The target is a globin, a member of a family of largely helical, heme-binding proteins. The site spans several helices and a proline-rich loop, mixing hydrophobic and charged side chains.

Target sequence: MTPDQPQQIPFSPSPKQTPYEAIGGAERLRKLVEAFYKRVKADPDLSPIFPEDLTPVMEKQYKFLTQFLGGPSLYTDEYGPPRLRMRHLPFPITPKRAKAWLNCMAQAMDEVGLEGPARDLFFHRLVLTAEHMINAEDDNQPRQ

Starting binder, a nanobody: EVQLVESGGGLVQAGGSLRLSCVASGITLDDHELAWYRQPPGNERDWVATIFLEFIAYADSVKGRFTVSRDNAKNTLYLQMNSLEPEDTATYYCWDEDRPIWGQGTLVTVSS

Predicted structure:
């Protein structure tokens, strides 16, 4: 037990560089969203639950991910309280679809050159988020 | 039984501070999407703040004055309220979006 040193609060959790900045800010994130939805459109598990015009979804996703990564509050400034699980209830999000979603995101990250610890942290948070949104079984029965 | 219990409310002068707590029992809050709402006398509940993983958001009326946080080890959601104004007078409720239940609320009265 060292004498009287205050507990060092890790300086990194309150960094001068947010995860948003670390992955390349708005420019990289827009490219990521574009690369992601290109794959979603082609994915047989995901495309049936997305609208034909993906432009509003891509814009919403860009705004959400900006805020999710500690960037400007673009999502809640426009859409109000997030209510994420409630907003996803009308769509059957199964474990298979959650995995497909994450795979599309991983491939999109590869395409835009997102690598290293910033990617690992971001992807881990997306895994937790995708699992949080699961609301149906793979046999199309709603979860209890 | 699943419960959310808010505490920390009271009477405070304008410009003062309070910290509200919301303790969950019967469930673990973990990575749940959690929020604070408030209901001013005679009005509907208004959204105040949300926390989900790294995603934190505030209503415009409280930005810069209120801070939401959580301590998963204590199964508790917090709301630090600074620079309180009479318009902040309300019953404050915590809300768990993943297990939709309301607590009983804690009254905050801000006197001018």
């Amino acid at each position: 037990m060292t004498p009287d040193q205050p507990q060092q609060i890790p300086f990194s959790p309150s960094p001068k560089q947010t995860p948003y900045e670390a992955i390349g800010g708005a420019e990289r994130l827009r490219k990521l969203v574009e690369a992601f939805y290109k794959r979603v459109k082609a994915d047989p598990d995901l495309s049936p639950i997305f609208p034909e015009d993906l432009t509003p979804v891509m814009e919403k996703q860009y705004k959400f991910l900006t805020q999710f990564l500690g960037g400007p509050s673009l999502y809640t400034d426009e859409y109000g309280p997030p209510r994420l699980r409630m907003r996803h209830l009308p769509f059957p999000i199964t474990p298979k679809r959650a995995k497909a979603w994450l795979n599309c995101m991983a491939q999109a990250m590869d395409e835009v050159g997102l690598e290293g610890p910033a990617r690992d942290l971001f992807f881990h948070r997306l895994v937790l988020t995708a699992e949080h949104m699961i609301n149906a079984e793979d046999d199309n029965q709603p979860r209890q | 039984e699943v419960q959310l219990v808010e505490s920390g409310g009271g009477l405070v002068q304008a410009g003062g501070s309070l910290r509200l707590s919301c303790v969950a029992s019967g469930i673990t809050l973990d990575d749940h999407e959690l929020a604070w709402y408030r209901q001013p006398p005679g009005n509907e509940r208004d959204w105040v703040a949300t926390i989900f993983l790294e995603f934190i958001a505030y209503a415009d009326s409280v930005k810069g004055r209120f801070t939401v946080s959580r301590d998963n080890a204590k199964n508790t959601l917090y709301l630090q309220m600074n620079s309180l104004e009479p318009e902040d007078t309300a019953t404050y409720y915590c809300w768990d979006e993943d297990r939709p239940i309301w607590g009983q609320g804690t009254l905050v009265t801000v006197s001018s």

Numbering is sequential along each chain, not by an antibody scheme. Nothing was measured in a lab: the structures are computed, and each effect is judged from the predicted interface. Each step mutates the incumbent, the best binder so far, and is compared with it.

## Step 1: positions 55 and 56

Problem: What does F55→Y/I56→L do in CDR2?

Solution: It is predicted to be neutral, so the start remains the incumbent. Tyrosine keeps phenylalanine's contacts with target F64, Q67, F68 and P82 but loses T76, suggesting that a similar ring can serve. Residue 56 only grazes target Q67 either way.

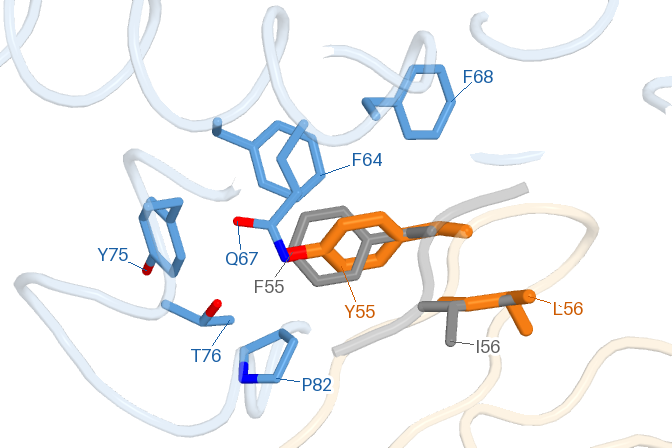
F55→Y/I56→L near target F64, Q67, F68 and P82, with old side chains gray, new ones orange and target residues blue. Throughout, dashed lines are the polar contacts of just the one model drawn; the text counts only contacts that most of the models share.

## Step 2: positions 52 and 53

Problem: How does F52→W/L53→P fare in the same loop?

Solution: It is predicted to be tolerated, but is not kept. Tryptophan retains target L84, T129 and H132, adding contact with M133 and a hydrogen bond to H132. Proline gives up target L128, which binder E54 picks up. Gains and losses may cancel.

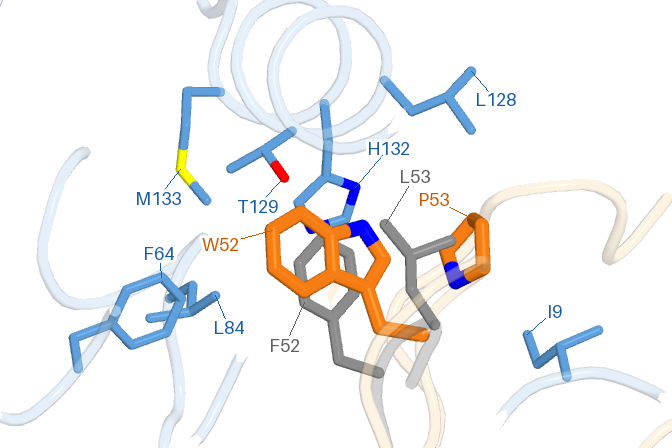
F52→W/L53→P near target L84, L128, H132 and M133.

## Step 3: positions 31 and 52

Problem: What about D31→N/F52→W, spanning CDR1 and CDR2?

Solution: The predicted effect is strongly negative. No reliable pose emerges, so contacts cannot explain it. Binder D31 only brushed target H132, yet tryptophan was tolerated in step 2, hinting that the aspartate matters.

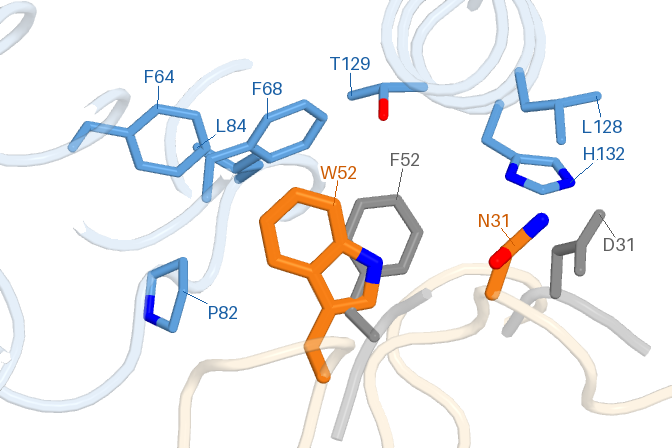
D31→N/F52→W near target L84, L128, T129 and H132.

## Step 4: positions 32 and 97

Problem: What follows from H32→L/E97→Y, in CDR1 and CDR3?

Solution: It is predicted to be very damaging, and the binder's placement becomes uncertain. Binder H32 had only marginal contact with target H132, while E97 formed a salt bridge with target R83. Losing that charge pair is a plausible, unisolated cause.

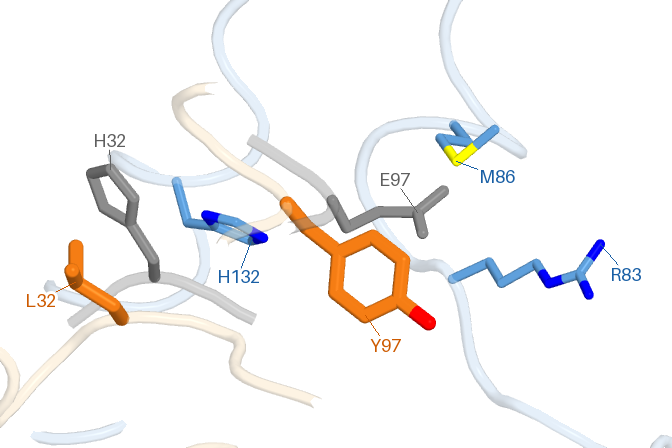
H32→L/E97→Y near target R83, M86 and H132.

## Step 5: positions 31 and 52

Problem: How does D31→S/F52→K compare?

Solution: It is predicted to be highly deleterious, leaving no trustworthy pose. The binder loses an acid and puts a positive charge where a ring lay against target L84, T129 and H132. Either mutation could be responsible.

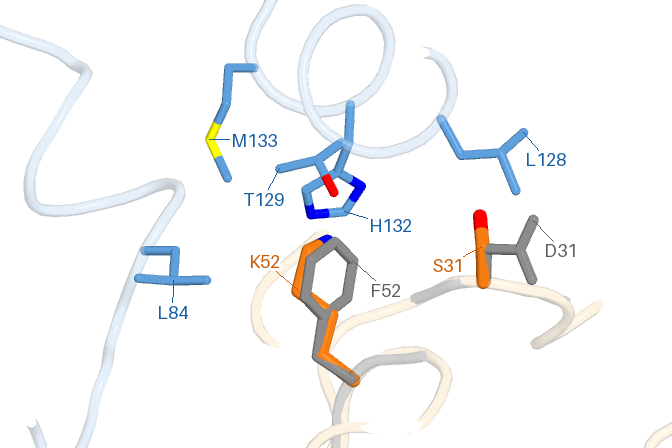
D31→S/F52→K laid onto the earlier pose, near target L84, T129 and H132.

## Step 6: positions 55 and 97

Problem: What is the effect of F55→S/E97→Y?

Solution: It is predicted to impair binding severely, and the docking is unresolved. Serine is probably too small to cover target F64, F68 and P82, and tyrosine cannot replace the salt bridge to target R83.

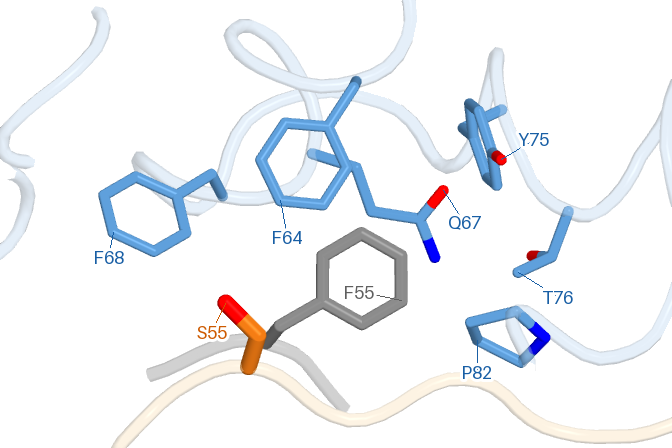
F55→S laid onto the earlier pose, near target F64, F68 and P82.

## Step 7: positions 53 and 54

Problem: What does L53→F/E54→D do in CDR2?

Solution: It is predicted to improve binding greatly and becomes the incumbent. Where leucine met target L128, phenylalanine spans F68, R125 and L128. The shorter acid keeps the salt bridge to target R125 and now lies against P19. Binder D31 also gains target L128 and a hydrogen bond to H132, though some packing elsewhere is lost. The broader ring may fill this surface better, but the mutations share the credit.

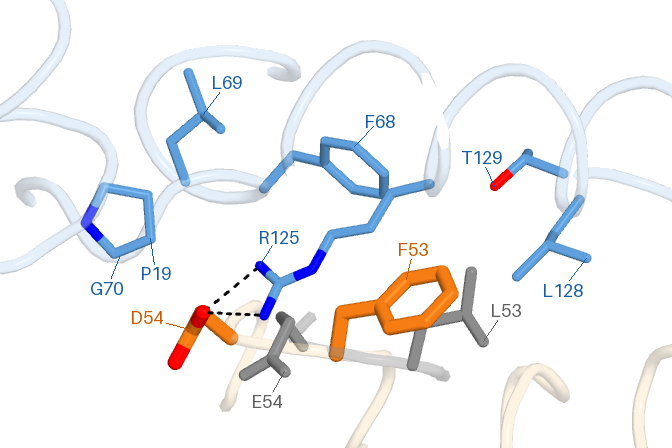
L53→F/E54→D near target P19, F68, R125 and L128.

## Step 8: positions 31 and 57

Problem: How does the new incumbent respond to D31→W/A57→P?

Solution: The predicted effect is negative. The pose shifts, and W31 merely skims target H132, without aspartate's hydrogen bond or its contact with L128. Proline in CDR2 keeps target T76 and adds P82. The lost polar contact or the stiffer backbone could explain the decline.

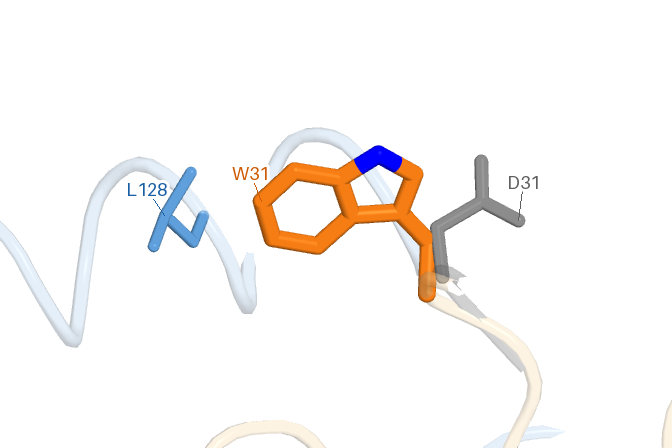
D31→W near target L128, with the old binder laid onto the new pose.

## Step 9: positions 52 and 57

Problem: What happens with F52→W/A57→I?

Solution: It is predicted to be very harmful, with no dependable pose. Binder F52 sat against target F68, L84 and T129, and binder A57 against target T76. Enlarging both may crowd the interface.

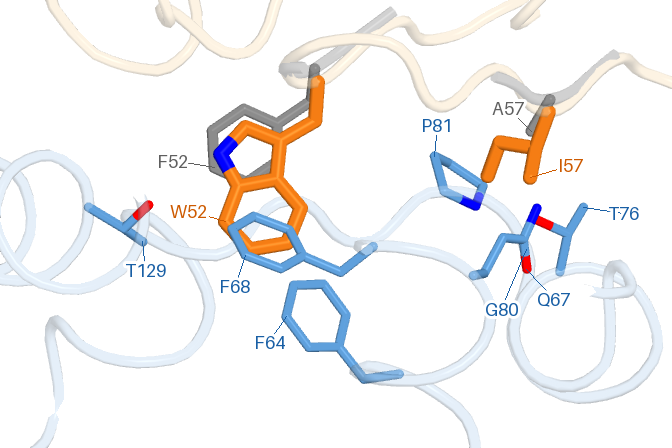
F52→W/A57→I laid onto the earlier pose, near target F68, T76 and T129.

## Step 10: positions 56 and 57

Problem: What comes of I56→L/A57→G?

Solution: It is predicted to be beneficial, and both mutations are carried forward. Residue 56 keeps its backbone hydrogen bond to target Q67. Glycine largely withdraws from target T76, while binder W47 gains target G80 and binder T50 regains target P82. Removing a methyl group may let these neighbours settle closer, although glycine is not tested alone.

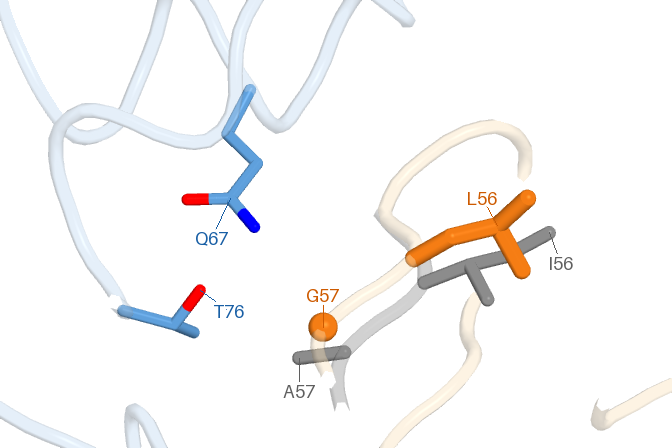
I56→L/A57→G near target Q67 and T76.

## Step 11: positions 57 and 98

Problem: How does G57→T/D98→Y fare, across CDR2 and CDR3?

Solution: It is predicted to be deleterious. Threonine hydrogen-bonds to target T76, and tyrosine extends from target H132 to R85 and M133. However, binder W47 loses target T76 and G80, and binder D31 loses packing against target H132. New contacts seem to come at the expense of existing ones.

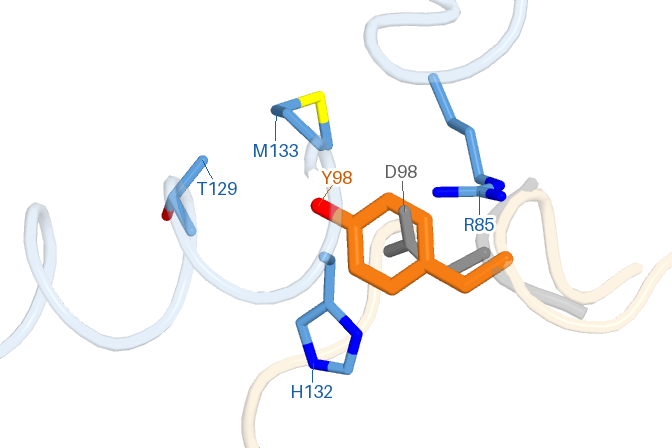
D98→Y near target R85, H132 and M133.

## Step 12: positions 31 and 53

Problem: What does D31→N/F53→S do?

Solution: The predicted effect is strongly negative. Serine hydrogen-bonds to target R125 but gives up the ring's packing against F68, R125 and L128, and binder D54 leaves target P19. Asparagine retains target L128, with only a backbone hydrogen bond to H132. Lost hydrophobic cover and lost charge could both contribute.

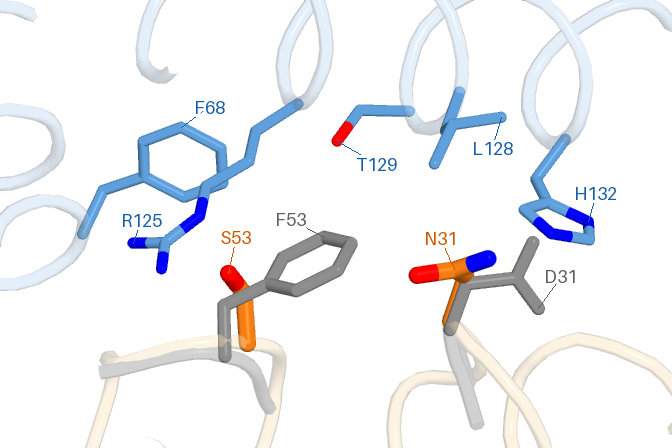
D31→N/F53→S near target F68, R125, L128 and H132.

## Step 13: positions 53 and 54

Problem: What if F53→L/D54→E restores the starting residues here?

Solution: It is predicted to impair binding. Leucine reaches target F68 and R125 but not L128, and glutamate keeps the salt bridge but loses target P19. Binder D31's hydrogen bond to target H132 also disappears. This supports step 7 without separating the pair.

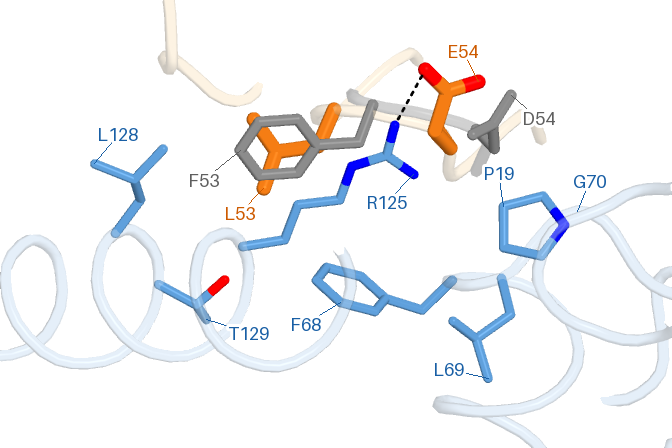
F53→L/D54→E near target P19, F68, R125 and L128.

## Step 14: positions 33 and 55

Problem: What is the result of E33→W/F55→A?

Solution: It is predicted to be severely damaging, and the binder cannot be placed reliably. Its E33, in CDR1, hydrogen-bonded to the backbone of target R83 and L84, an acceptor role that tryptophan's side chain cannot fill. Alanine removes the ring facing target F64 and F68. Either loss might suffice.

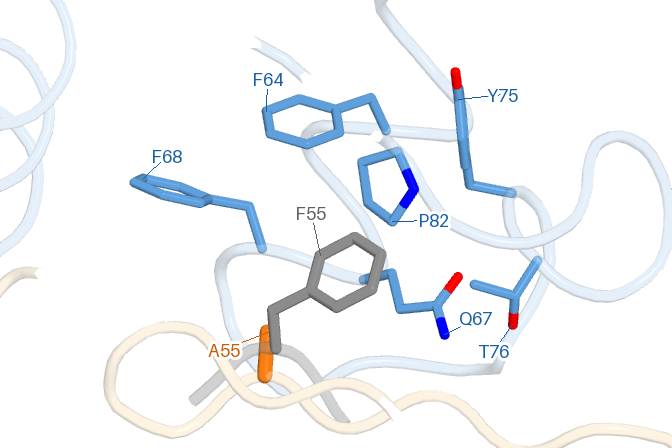
F55→A laid onto the earlier pose, near target F64, F68 and P82.

## Step 15: positions 31 and 55

Problem: How does D31→T/F55→Y compare?

Solution: It is predicted to be very harmful, with no credible pose to inspect. Tyrosine was tolerated in step 1, so suspicion falls on losing binder D31 and its hydrogen bond to target H132. The incumbent has since changed, however, so tyrosine may also contribute.

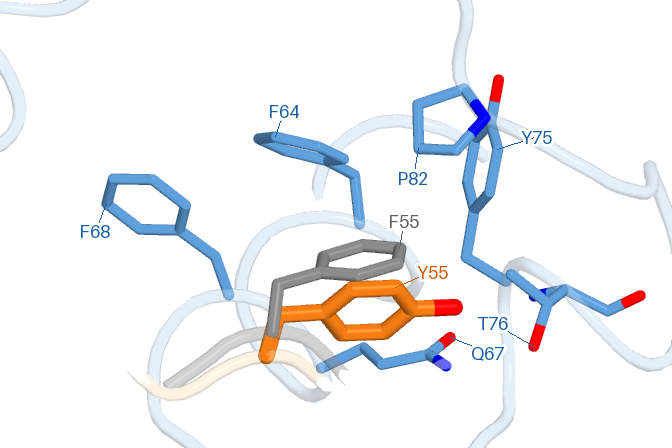
F55→Y laid onto the earlier pose, near target F64, Q67 and F68.

## Step 16: positions 55 and 95

Problem: What follows from F55→Q/W95→Q?

Solution: The predicted effect is negative. Binder Q55 keeps target Q67 but loses F64, F68, T76 and P82, suggesting that an amide covers this patch poorly. Binder W95 in CDR3 only grazed target R83, though replacing it could have indirect effects. Binder E97 also loses its hydrogen bond to the backbone of target M86.

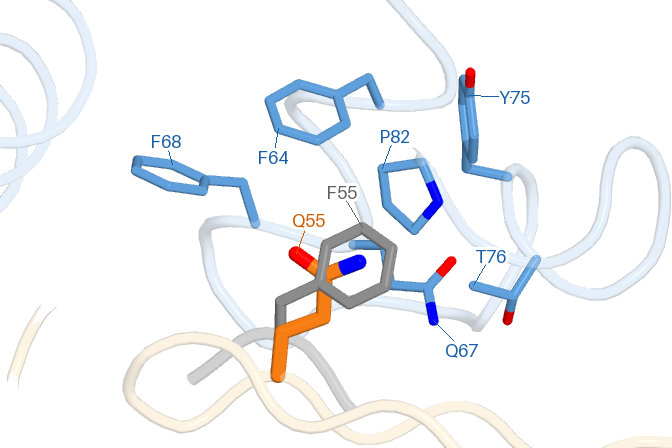
F55→Q near target F64, Q67, F68 and P82.

## Step 17: positions 52 and 98

Problem: What happens with F52→N/D98→E?

Solution: It is predicted to be harmless, and the incumbent stays. Asparagine gives up packing against target F64, F68 and L84, while glutamate preserves contact with target H132. The contacts do not explain this tolerance; binder F52 may matter less than it appears to.

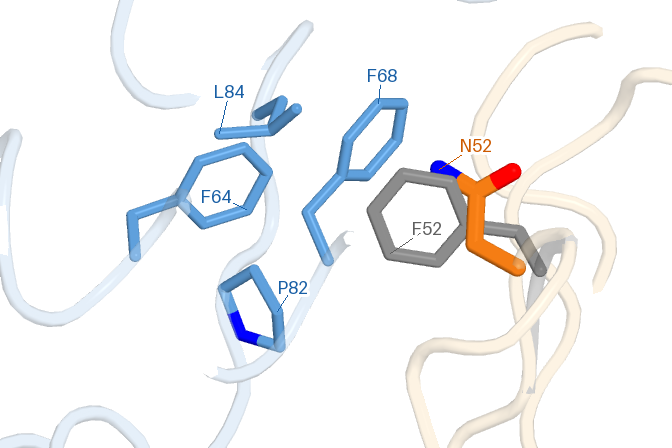
F52→N near target F64, F68 and L84.

## Step 18: positions 55 and 58

Problem: What does F55→L/Y58→F do in CDR2?

Solution: It is predicted to be neutral and is not adopted. Leucine retains target F64, Q67, F68 and P82, suggesting that hydrophobic bulk can serve without a ring. Residue 58 hardly reaches target T76 in either form.

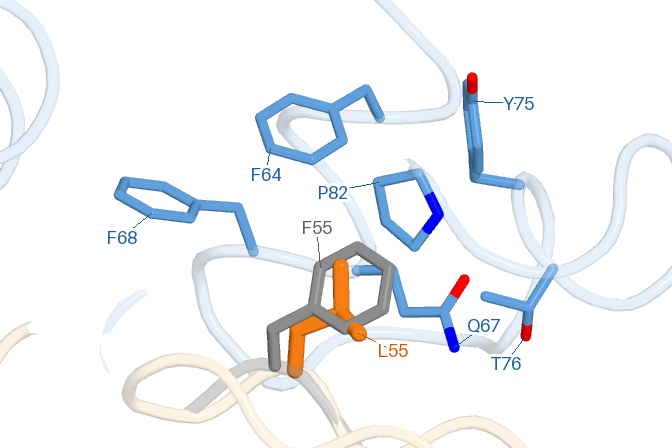
F55→L near target F64, Q67, F68 and P82.

## What the predictions favor

The best design carries L53→F/E54→D/I56→L/A57→G, from steps 7 and 10. Together these are predicted to improve binding greatly over the start, with a confidently modelled interface.

Final sequence: EVQLVESGGGLVQAGGSLRLSCVASGITLDDHELAWYRQPPGNERDWVATIFFDFLGYADSVKGRFTVSRDNAKNTLYLQMNSLEPEDTATYYCWDEDRPIWGQGTLVTVSS

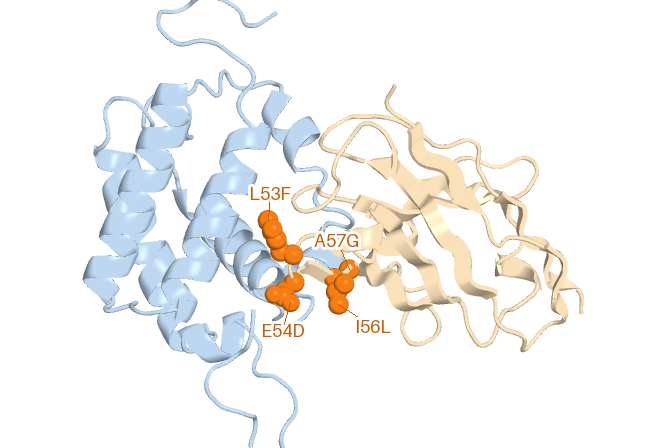
The final complex, with the target pale blue, the binder pale orange and side chains that differ from the start as orange spheres.

The predictions favor a hydrophobic centre in the binder's CDR2. Phenylalanine at 53 covers target F68, R125 and L128, paired with aspartate at 54 bridging to R125. Phenylalanine or leucine at 55 covers target F64, F68 and P82. Glycine at 57, alongside leucine at 56, accompanies closer packing of framework W47 against the target's proline-rich loop.

Around this centre, they favor keeping the binder's acids: D31 for target H132, E33 for the backbone of target R83 and L84, and E97 for the charge of target R83. Binder positions 52, 58 and 98 accept some substitutions, depending on context.

They disfavor replacing those acids, putting small or strongly polar side chains at 53 or 55, and adding bulk at 57. Because every mutation came with a partner, these single-position preferences remain inferences.